The target is a bacterial Sel1 repeat family protein.

Target sequence: MTRQDFNHLERTAKKLIGDGNVVDAIKIYLFMSDGDASLDAGYLGERLGICYEQLGDLHAAKYWYGRAVEENPEVRLEAAQAYERLSNVGIDHLV

Starting antibody Fv, with the heavy and light chains each numbered sequentially: VH: QVQLVQSGAEVKKPGASVKVSCKASGYTSSLSSYNWMRQAPGQGLEWMGWIFQLRLTTKYADKFQGRVTFTLDTSISTAYMELSRLRSDDTAVYYCARINPEYKHSYYWGQGTLVTVSS VL: DVVMTQSPLSLPVTLGQPASISCRSSQSVLQGDGNTYLHWYLQKPGQSPQLLIYKVSNRASGVPDRFSGSGSGTDFTLKISRVEAEDVGVYYCMQNEYSPYTFGQGTKLEIK

Predicted starting complex, target first:
């Protein structure tokens, strides 16, 4: 994926989130992350975590925040804080 | 106050291994990593990789993959870097570093550990 | 790998005069979150590196305002408006956005 394609898709995903269409934004971020094991230094994982948290899927949110931190723990500090927050509320029992 | 205190200087022969320790104090977050850098005499700085405290996962720079191992003993807040099959060009000062809590994206450095590899 | 290239590598300066150090990255270090994780360190003789500037232009605590950073994309600059004797050492630019994290070669600032 070119940097121009990345930027275009990201602008589209952010607009969809602003319009309340988080589900379609997730589809875009998942497409962007496919074939990129680094998740763009974890950025895409952070975006996916935010999207899933907004949908109320806290298990998916925690997974993606964790993946984001694992790629760059020095840069993904907000994802790290979110991961810790979700760990502390005991989401494992919420099924 | 955050402090990183490293083990003392070491002299090794080629083919040996070295293990450098880095003890942290005053640092409360489990959501950061210990980074390792080195600096050969008269040369620039080089990143070797990190160990992430919460999940004990590691990332190694490709140059060191297969020769370096990072470990962490959380009970004593001490990280370790072990470099094996030492060569003379591994002679360097080795630094550990962690995120500076004031700035969040930049490092606070240990005092450095000189490792000399000579026959 | 993101290659960081500094110039000059040797910088003799008269006390009280300005100094400027360039850092160029082999690719953009602008992150998708809008931040640029490019930092400047000073290593004084016999010491560990110490932070001067983080994220392009932010001075670290206790760093005098004669130090300033600027730049975007691939081109970054550290400026010292009036060099003092305590500014002697080796200056490094560094990016910790993309693995492997990389440093410039260093710029040795000396008083002539």
């Amino acid at each position: 994926m070119t940097r121009q394609d990345f930027n275009h898709l990201e602008r589209t995903a952010k607009k969809l989130i602003g319009d309340g269409n988080v589900v379609d934004a997730i589809k875009i971020y998942l497409f962007m992350s496919d074939g990129d094991a680094s998740l763009d230094a974890g950025y895409l994982g952070e975006r996916l975590g935010i999207c899933y948290e907004q949908l109320g899927d806290l298990h998916a949110a925690k997974y993606w925040y964790g993946r984001a931190v694992e790629e760059n723990p020095e840069v993904r500090l907000e994802a790290a804080q979110a991961y810790e927050r979700l760990s502390n509320v005991g989401i494992d029992h919420l099924v | 106050q955050v402090q990183l205190v490293q083990s003392g200087a070491e002299v090794k022969k080629p083919g040996a291994s070295v293990k450098v320790s880095c003890k942290a104090s005053g640092y409360t977050s489990s959501l950061s990593s210990y980074n390792w850098m080195r600096q050969a005499p008269g040369q620039g700085l080089e990143w070797m990789g990190w160990i992430f405290q919460l999940r004990l996962t590691t990332k190694y720079a490709d140059k060191f993959q297969g020769r370096v191992t990072f470990t962490l003993d959380t009970s004593i807040s001490t990280a370790y870097m072990e470099l094996s099959r030492l060569r003379s060009d591994d002679t360097a000062v080795y630094y550990c570093a962690r995120i500076n809590p004031e700035y969040k994206h930049s490092y606070y450095w240990g005092q450095g550990t000189l490792v000399t590899v000579s026959s | 790998d993101v290659v960081m290239t500094q110039s000059p590598l040797s910088l003799p300066v008269t006390l009280g005069q300005p100094a400027s150090i360039s850092c160029r990255s082999s690719q953009s270090v602008l992150q998708g979150d809008g931040n640029t994780y490019l930092h400047w360190y000073l290593q004084k003789p016999g010491q560990s590196p110490q932070l001067l500037i983080y994220k392009v232009s932010n001075r670290a605590s206790g760093v005098p305002d004669r130090f300033s950073g600027s730049g975007s994309g691939t081109d970054f600059t550290l400026k010292i408006s009036r060099v003092e004797a305590e500014d002697v050492g080796v200056y490094y630019c560094m990016q910790n956005e993309y693995s492997p994290y990389t440093f410039g070669q260093g710029t040795k600032l000396e008083i002539k």

All structures and shifts in binding described here are computed predictions, not measurements.

## Candidate 1: light Y37D

The change light Y37D, in CDR-L1, scores far below the starting design and is dropped. The tyrosine rests against target V75, while the aspartate version cannot be placed on the target with confidence, so its contacts are unknown. A short, charged side chain is probably a poor substitute for a ring beside a hydrophobic valine.

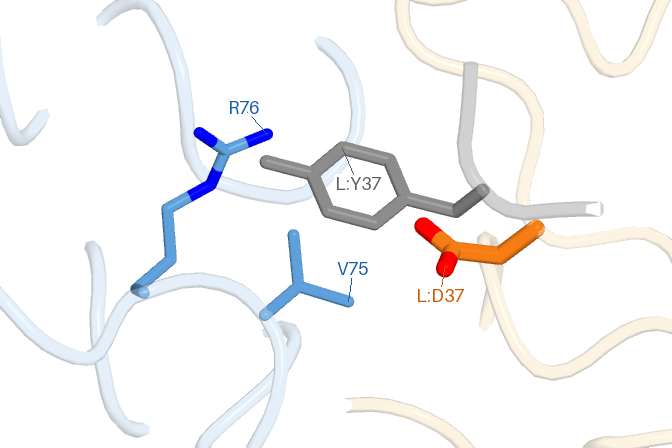
Light Y37D near target V75 and R76, with the old side chain in gray, the new one in orange and target residues in blue. Each close-up shows one of several predicted models, with close polar atoms joined by dashes; the discussion ignores those that don't recur across predictions.

## Candidate 2: light G32R

With light G32R, also in CDR-L1, the modelled interaction stays about as strong as at the start. Glycine only grazes target E10, K14, D40 and Y43. Arginine lies against target F6 and Y43, hydrogen-bonds to N7 and forms a salt bridge with D40.

Nearby, light Q31 gains a hydrogen bond to the target D40 backbone, and light Y98 loses contact with target A41. The cost of ordering a long, flexible side chain may offset the added contacts. Glycine stays.

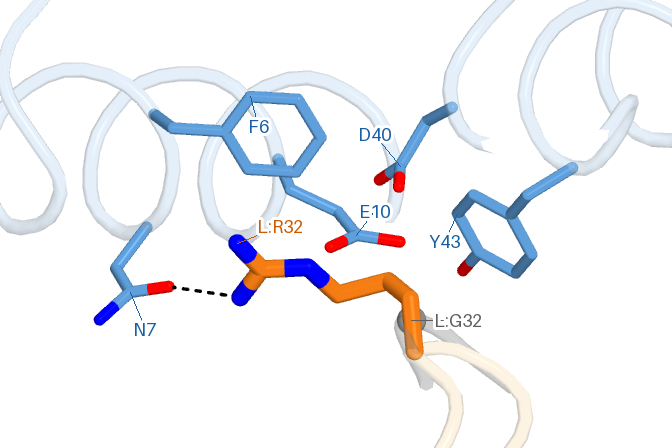
Light G32R with target F6, N7, E10, D40 and Y43.

## Candidate 3: heavy T57Q

Heavy T57Q, in CDR-H2, scores about level with the starting design and is not kept. Threonine brushes target E70, and the longer glutamine makes only glancing contact with V69 and E70. Light Q31 again gains a hydrogen bond to the target D40 backbone. Position 57 seems too peripheral for this polar swap to matter.

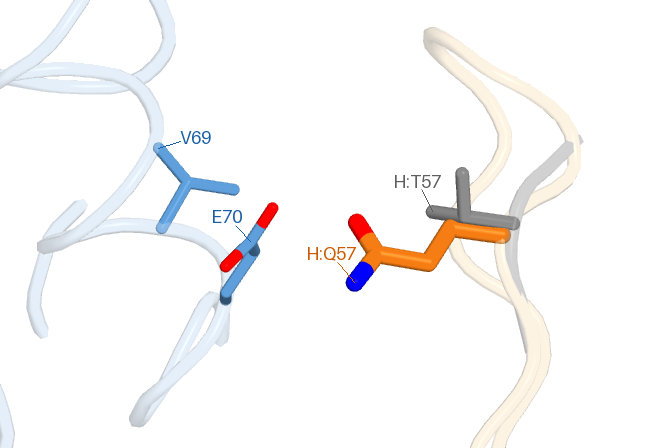
Heavy T57Q beside target V69 and E70, with the old binder overlaid on the new pose.

## Candidate 4: light E97L

The candidate carrying light E97L, in CDR-L3, is expected to be a stronger binder than the start. The backbone at this position keeps its hydrogen bond to target N72, and leucine adds packing against target A41 and V75. Light Q31 also gains hydrogen bonds to target R76 and the backbone of D40.

A nonpolar side chain plausibly suits this small hydrophobic patch better than a carboxylate, especially with the acidic target D40 close by. This becomes the best design so far.

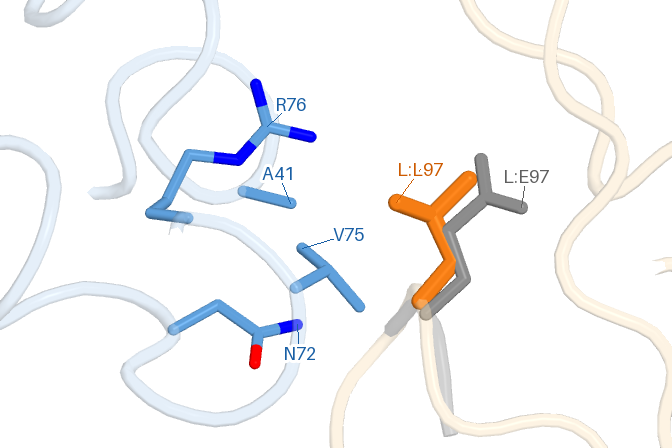
Light E97L among target A41, N72, V75 and R76.

## Candidate 5: light D33N

When light D33N is added in CDR-L1, the modelled interaction gets stronger. In the best design so far, the aspartate forms a salt bridge with target R76. Asparagine instead sits against target Y43, and light Q31 gains a hydrogen bond to the target D40 side chain.

Giving up a salt bridge need not hurt. One reading is that a neutral amide is easier to bury next to an aromatic ring, and that it helps the loop approach target D40. The change is carried forward with light E97L.

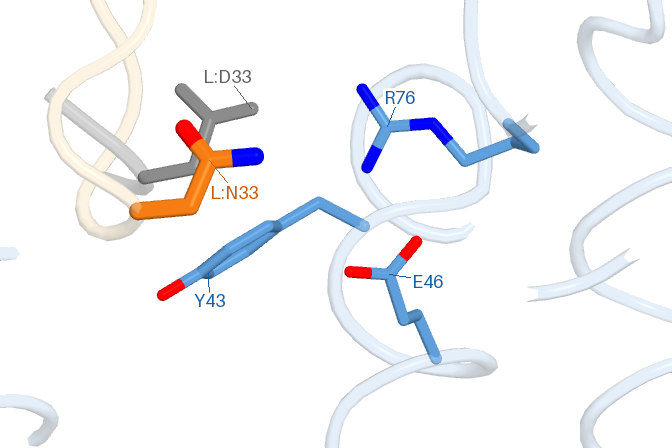
Light D33N with target Y43, E46 and R76.

## Candidate 6: heavy S33V

Heavy S33V, in CDR-H1, scores above the best design so far. Serine touches target P73 and hydrogen-bonds to E74, whereas valine gives up that bond and packs against both residues.

The surroundings shift too. Heavy S30 gains a hydrogen bond to target E84, heavy L54 meets the same glutamate, and heavy R55 settles against target Y83. Heavy R55 loses its salt bridge to target E70, and heavy Y107 its hydrogen bond to target E74. Better nonpolar filling beside the proline may explain the gain, although these shifts could contribute. The valine joins the two light-chain changes.

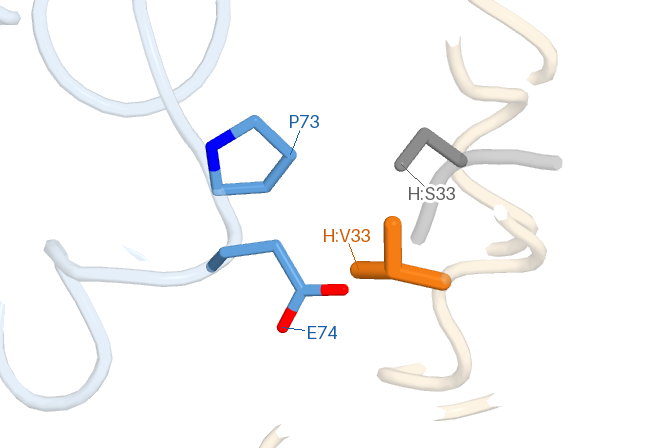
Heavy S33V next to target P73 and E74.

## Candidate 7: heavy I99T

In CDR-H3, heavy I99T leaves the modelled interaction essentially unchanged. Threonine lies against target E74 just as isoleucine does, and heavy Y107 recovers its hydrogen bond to that glutamate. A smaller, more polar residue appears to serve equally well, and isoleucine is retained.

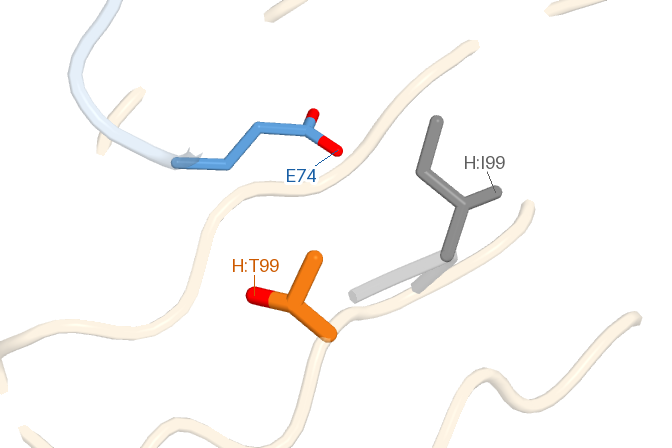
Heavy I99T at target E74, with the old binder superimposed on the new pose.

## Candidate 8: heavy N100L

The neighbouring CDR-H3 change, heavy N100L, scores about the same as the best design so far. Asparagine hydrogen-bonds to the backbone of target E74, while leucine finds no consistent partner on the target. Light Y101 gains a hydrogen bond to target E74, which may compensate. The change is set aside.

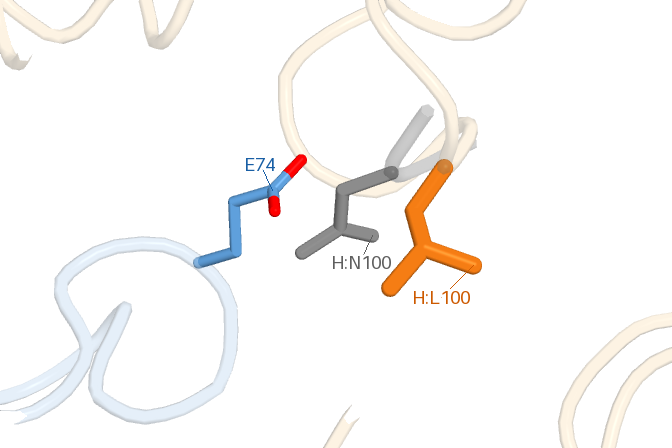
Heavy N100L and target E74.

## Candidate 9: heavy R55L

With heavy R55L in CDR-H2, the Fv is expected to bind about as well as the best design so far. Arginine hydrogen-bonds to the target G66 backbone and leans on Y83. Leucine keeps only the Y83 contact, and heavy L54 loses its own contact with that ring. The charge and the backbone bond look dispensable, but with no gain from the swap, arginine stays.

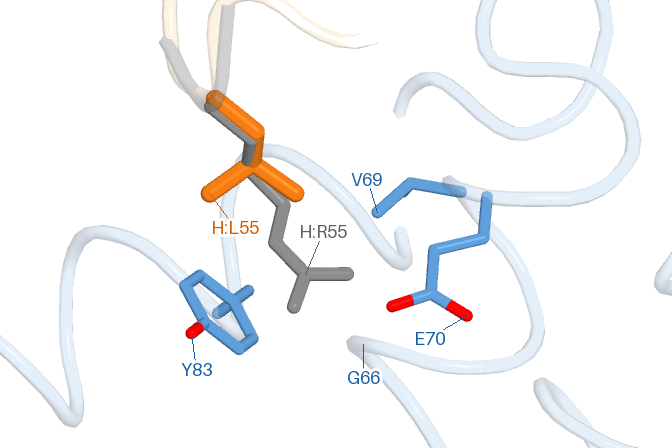
Heavy R55L near target G66, V69, E70 and Y83.

## Candidate 10: heavy I99N

Heavy I99N, back in CDR-H3, scores on a par with the best design so far and is not adopted. Asparagine takes over the isoleucine's packing against target E74. Heavy Y107 comes into contact with that glutamate as light Y101 moves off it. Together with the threonine result, this suggests that the position does not require a hydrophobic residue.

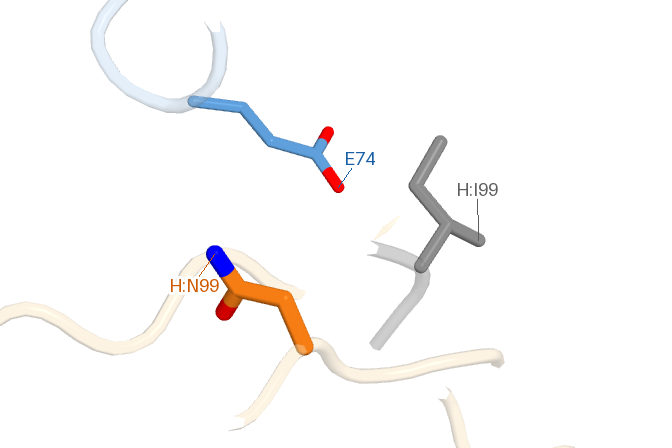
Heavy I99N beside target E74, with the old binder laid over the new pose.

## Candidate 11: light N96F

The modelled interaction holds steady under light N96F, in CDR-L3. Either residue hydrogen-bonds to target N72 through its own backbone, which probably explains why so different a side chain is tolerated. Phenylalanine also reaches target V75, without evident benefit. Asparagine remains.

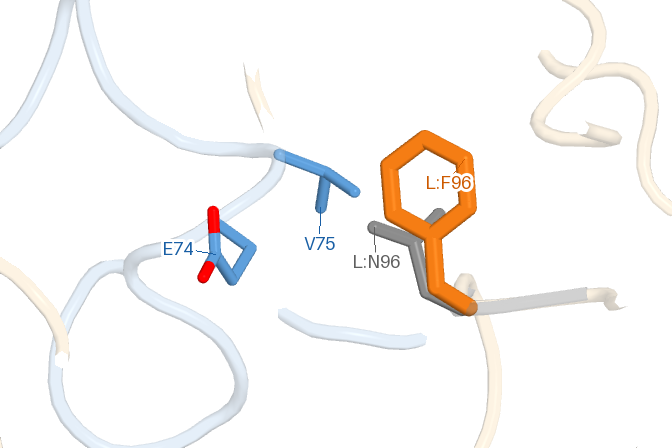
Light N96F with target E74 and V75.

## Candidate 12: light Y37F

Light Y37F, in CDR-L1, is expected to give a weaker binder than the best design so far. Here the tyrosine both rests on target V75 and hydrogen-bonds to R76. Phenylalanine preserves the ring contact but lacks the hydroxyl needed for the bond. That points to a real contribution from the hydroxyl, and tyrosine is kept.

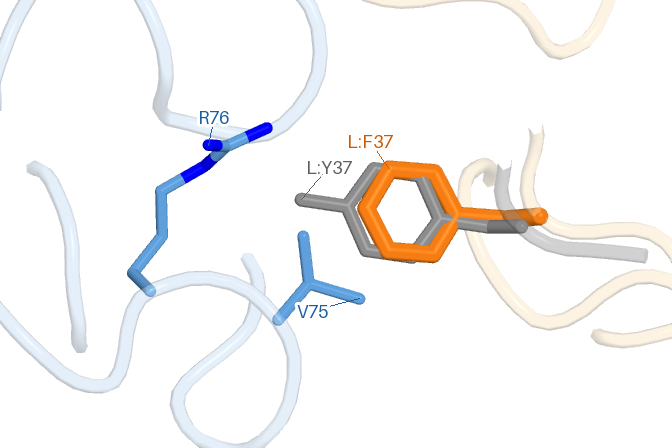
Light Y37F beside target V75 and R76.

## Candidate 13: heavy R55N

Heavy R55N, in CDR-H2, scores neither clearly above nor below the best design so far. Asparagine loses the arginine's hydrogen bond to the target G66 backbone and only skims Y83. Since leucine is tolerated as well, this side chain seems to contribute little, even through packing. The change is not carried forward.

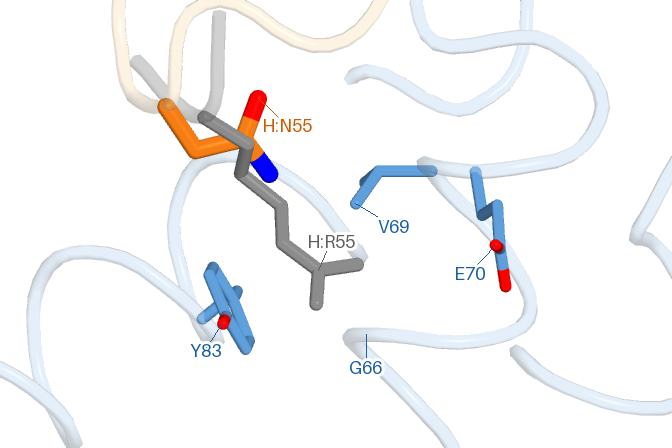
Heavy R55N with target G66, V69, E70 and Y83.

## Candidate 14: light L97Y

With light L97Y in CDR-L3, the modelled interaction gets weaker. Like leucine, tyrosine contacts target A41 and bonds through its backbone to N72. It also touches target V75 and hydrogen-bonds to R76 and to the side chain and backbone of D40.

Light Q31, however, loses those very hydrogen bonds. The larger residue seems to displace a well-placed neighbour, so its new contacts are largely an exchange. Leucine stays.

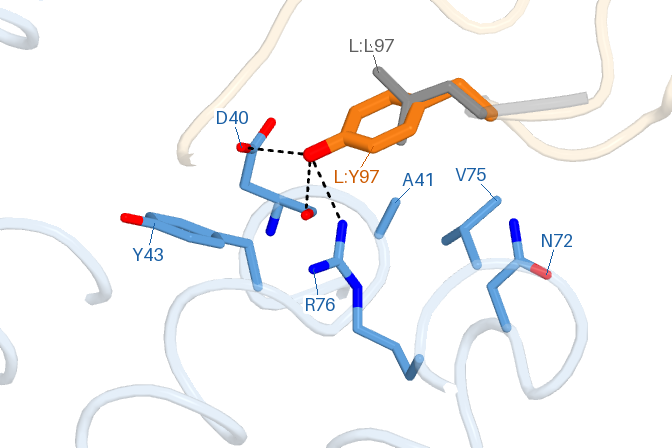
Light L97Y among target D40, A41, Y43, N72, V75 and R76.

## Candidate 15: heavy L31N

Predicted binding is about the same after heavy L31N, in CDR-H1. Leucine lies along a target helix at A80, Q81 and E84, and asparagine replaces this packing with a hydrogen bond to E84.

Heavy R55 trades its bond to the target G66 backbone for a salt bridge with target E70, which heavy T57 also touches and hydrogen-bonds. Heavy L54 loses contact with target E84. The polar gains may balance the lost packing, and leucine is retained.

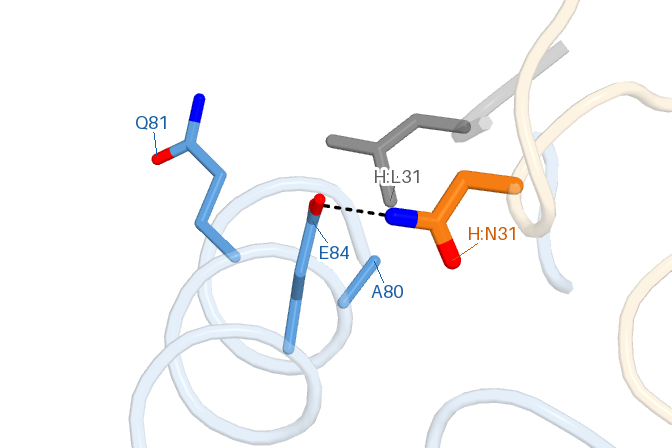
Heavy L31N alongside target A80, Q81 and E84.

## Candidate 16: heavy V33K

Heavy V33K, in CDR-H1, scores below the best design so far. Lysine still touches target P73 and reaches the E71 backbone with a hydrogen bond, but the valine's packing against E74 is gone. Heavy W50 comes away from target P73, heavy L31 leaves target Q81, and heavy S30 loses its bond to target E84.

In return, heavy R55 forms a salt bridge with target E70, heavy K104 meets target L77, and heavy Y107 hydrogen-bonds to target E74. These do not make up the loss, perhaps because a long, charged side chain disrupts the close fit around the proline. Valine stays.

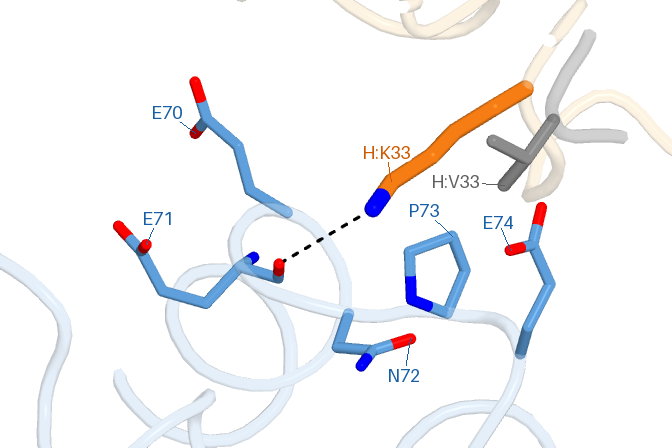
Heavy V33K with target E70, E71, N72, P73 and E74, with the old binder overlaid on the new pose.

## The best design and what the target favors

The best design overall is candidate 6, which combines light E97L, light D33N and heavy S33V. It is expected to be a much stronger binder than the start, and its interface is predicted with confidence.

Final sequence: VH: QVQLVQSGAEVKKPGASVKVSCKASGYTSSLSVYNWMRQAPGQGLEWMGWIFQLRLTTKYADKFQGRVTFTLDTSISTAYMELSRLRSDDTAVYYCARINPEYKHSYYWGQGTLVTVSS VL: DVVMTQSPLSLPVTLGQPASISCRSSQSVLQGNGNTYLHWYLQKPGQSPQLLIYKVSNRASGVPDRFSGSGSGTDFTLKISRVEAEDVGVYYCMQNLYSPYTFGQGTKLEIK

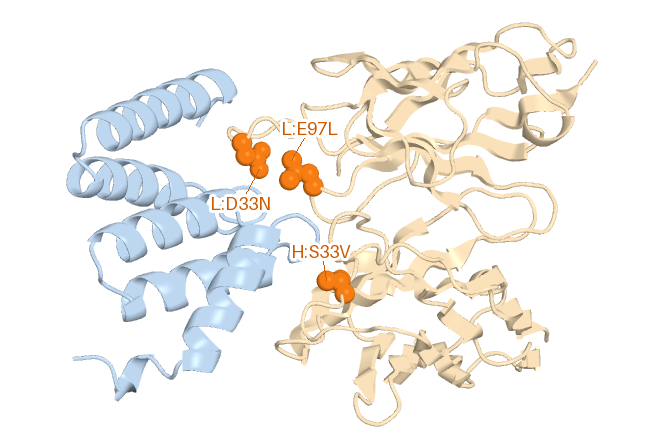
The whole final complex, with the target in pale blue, the binder in pale orange and the side chains that differ from the start as orange spheres.

The predicted interface centres on the target loop from N72 to R76. Heavy V33, W50 and F52 surround target P73, and heavy N35 and N100 hydrogen-bond to target E74. Light Y101 and the backbones of light N96 and L97 hold target N72. On one flank, light Q31 links target D40 and R76, and on the other, heavy S30, L31 and L54 meet the target helix from A80 to E84.

The predictions favor modestly sized nonpolar side chains next to the central loop: valine at heavy 33, against target P73 and E74, and leucine at light 97, against target A41. They also favor neutral asparagine over aspartate at light 33, beside target Y43. Light 37 does best as tyrosine, with its ring on target V75 and its hydroxyl bonded to R76.

They disfavor aspartate or, less severely, phenylalanine at light 37, lysine at heavy 33, and either glutamate at light 97 or a tyrosine there that competes with light Q31. The changes tried at heavy 31, 55, 57, 99 and 100 and at light 32 and 96 make little difference. Overall, the predictions favor uncharged side chains that fit closely around the target loop over larger ones that simply make more contacts.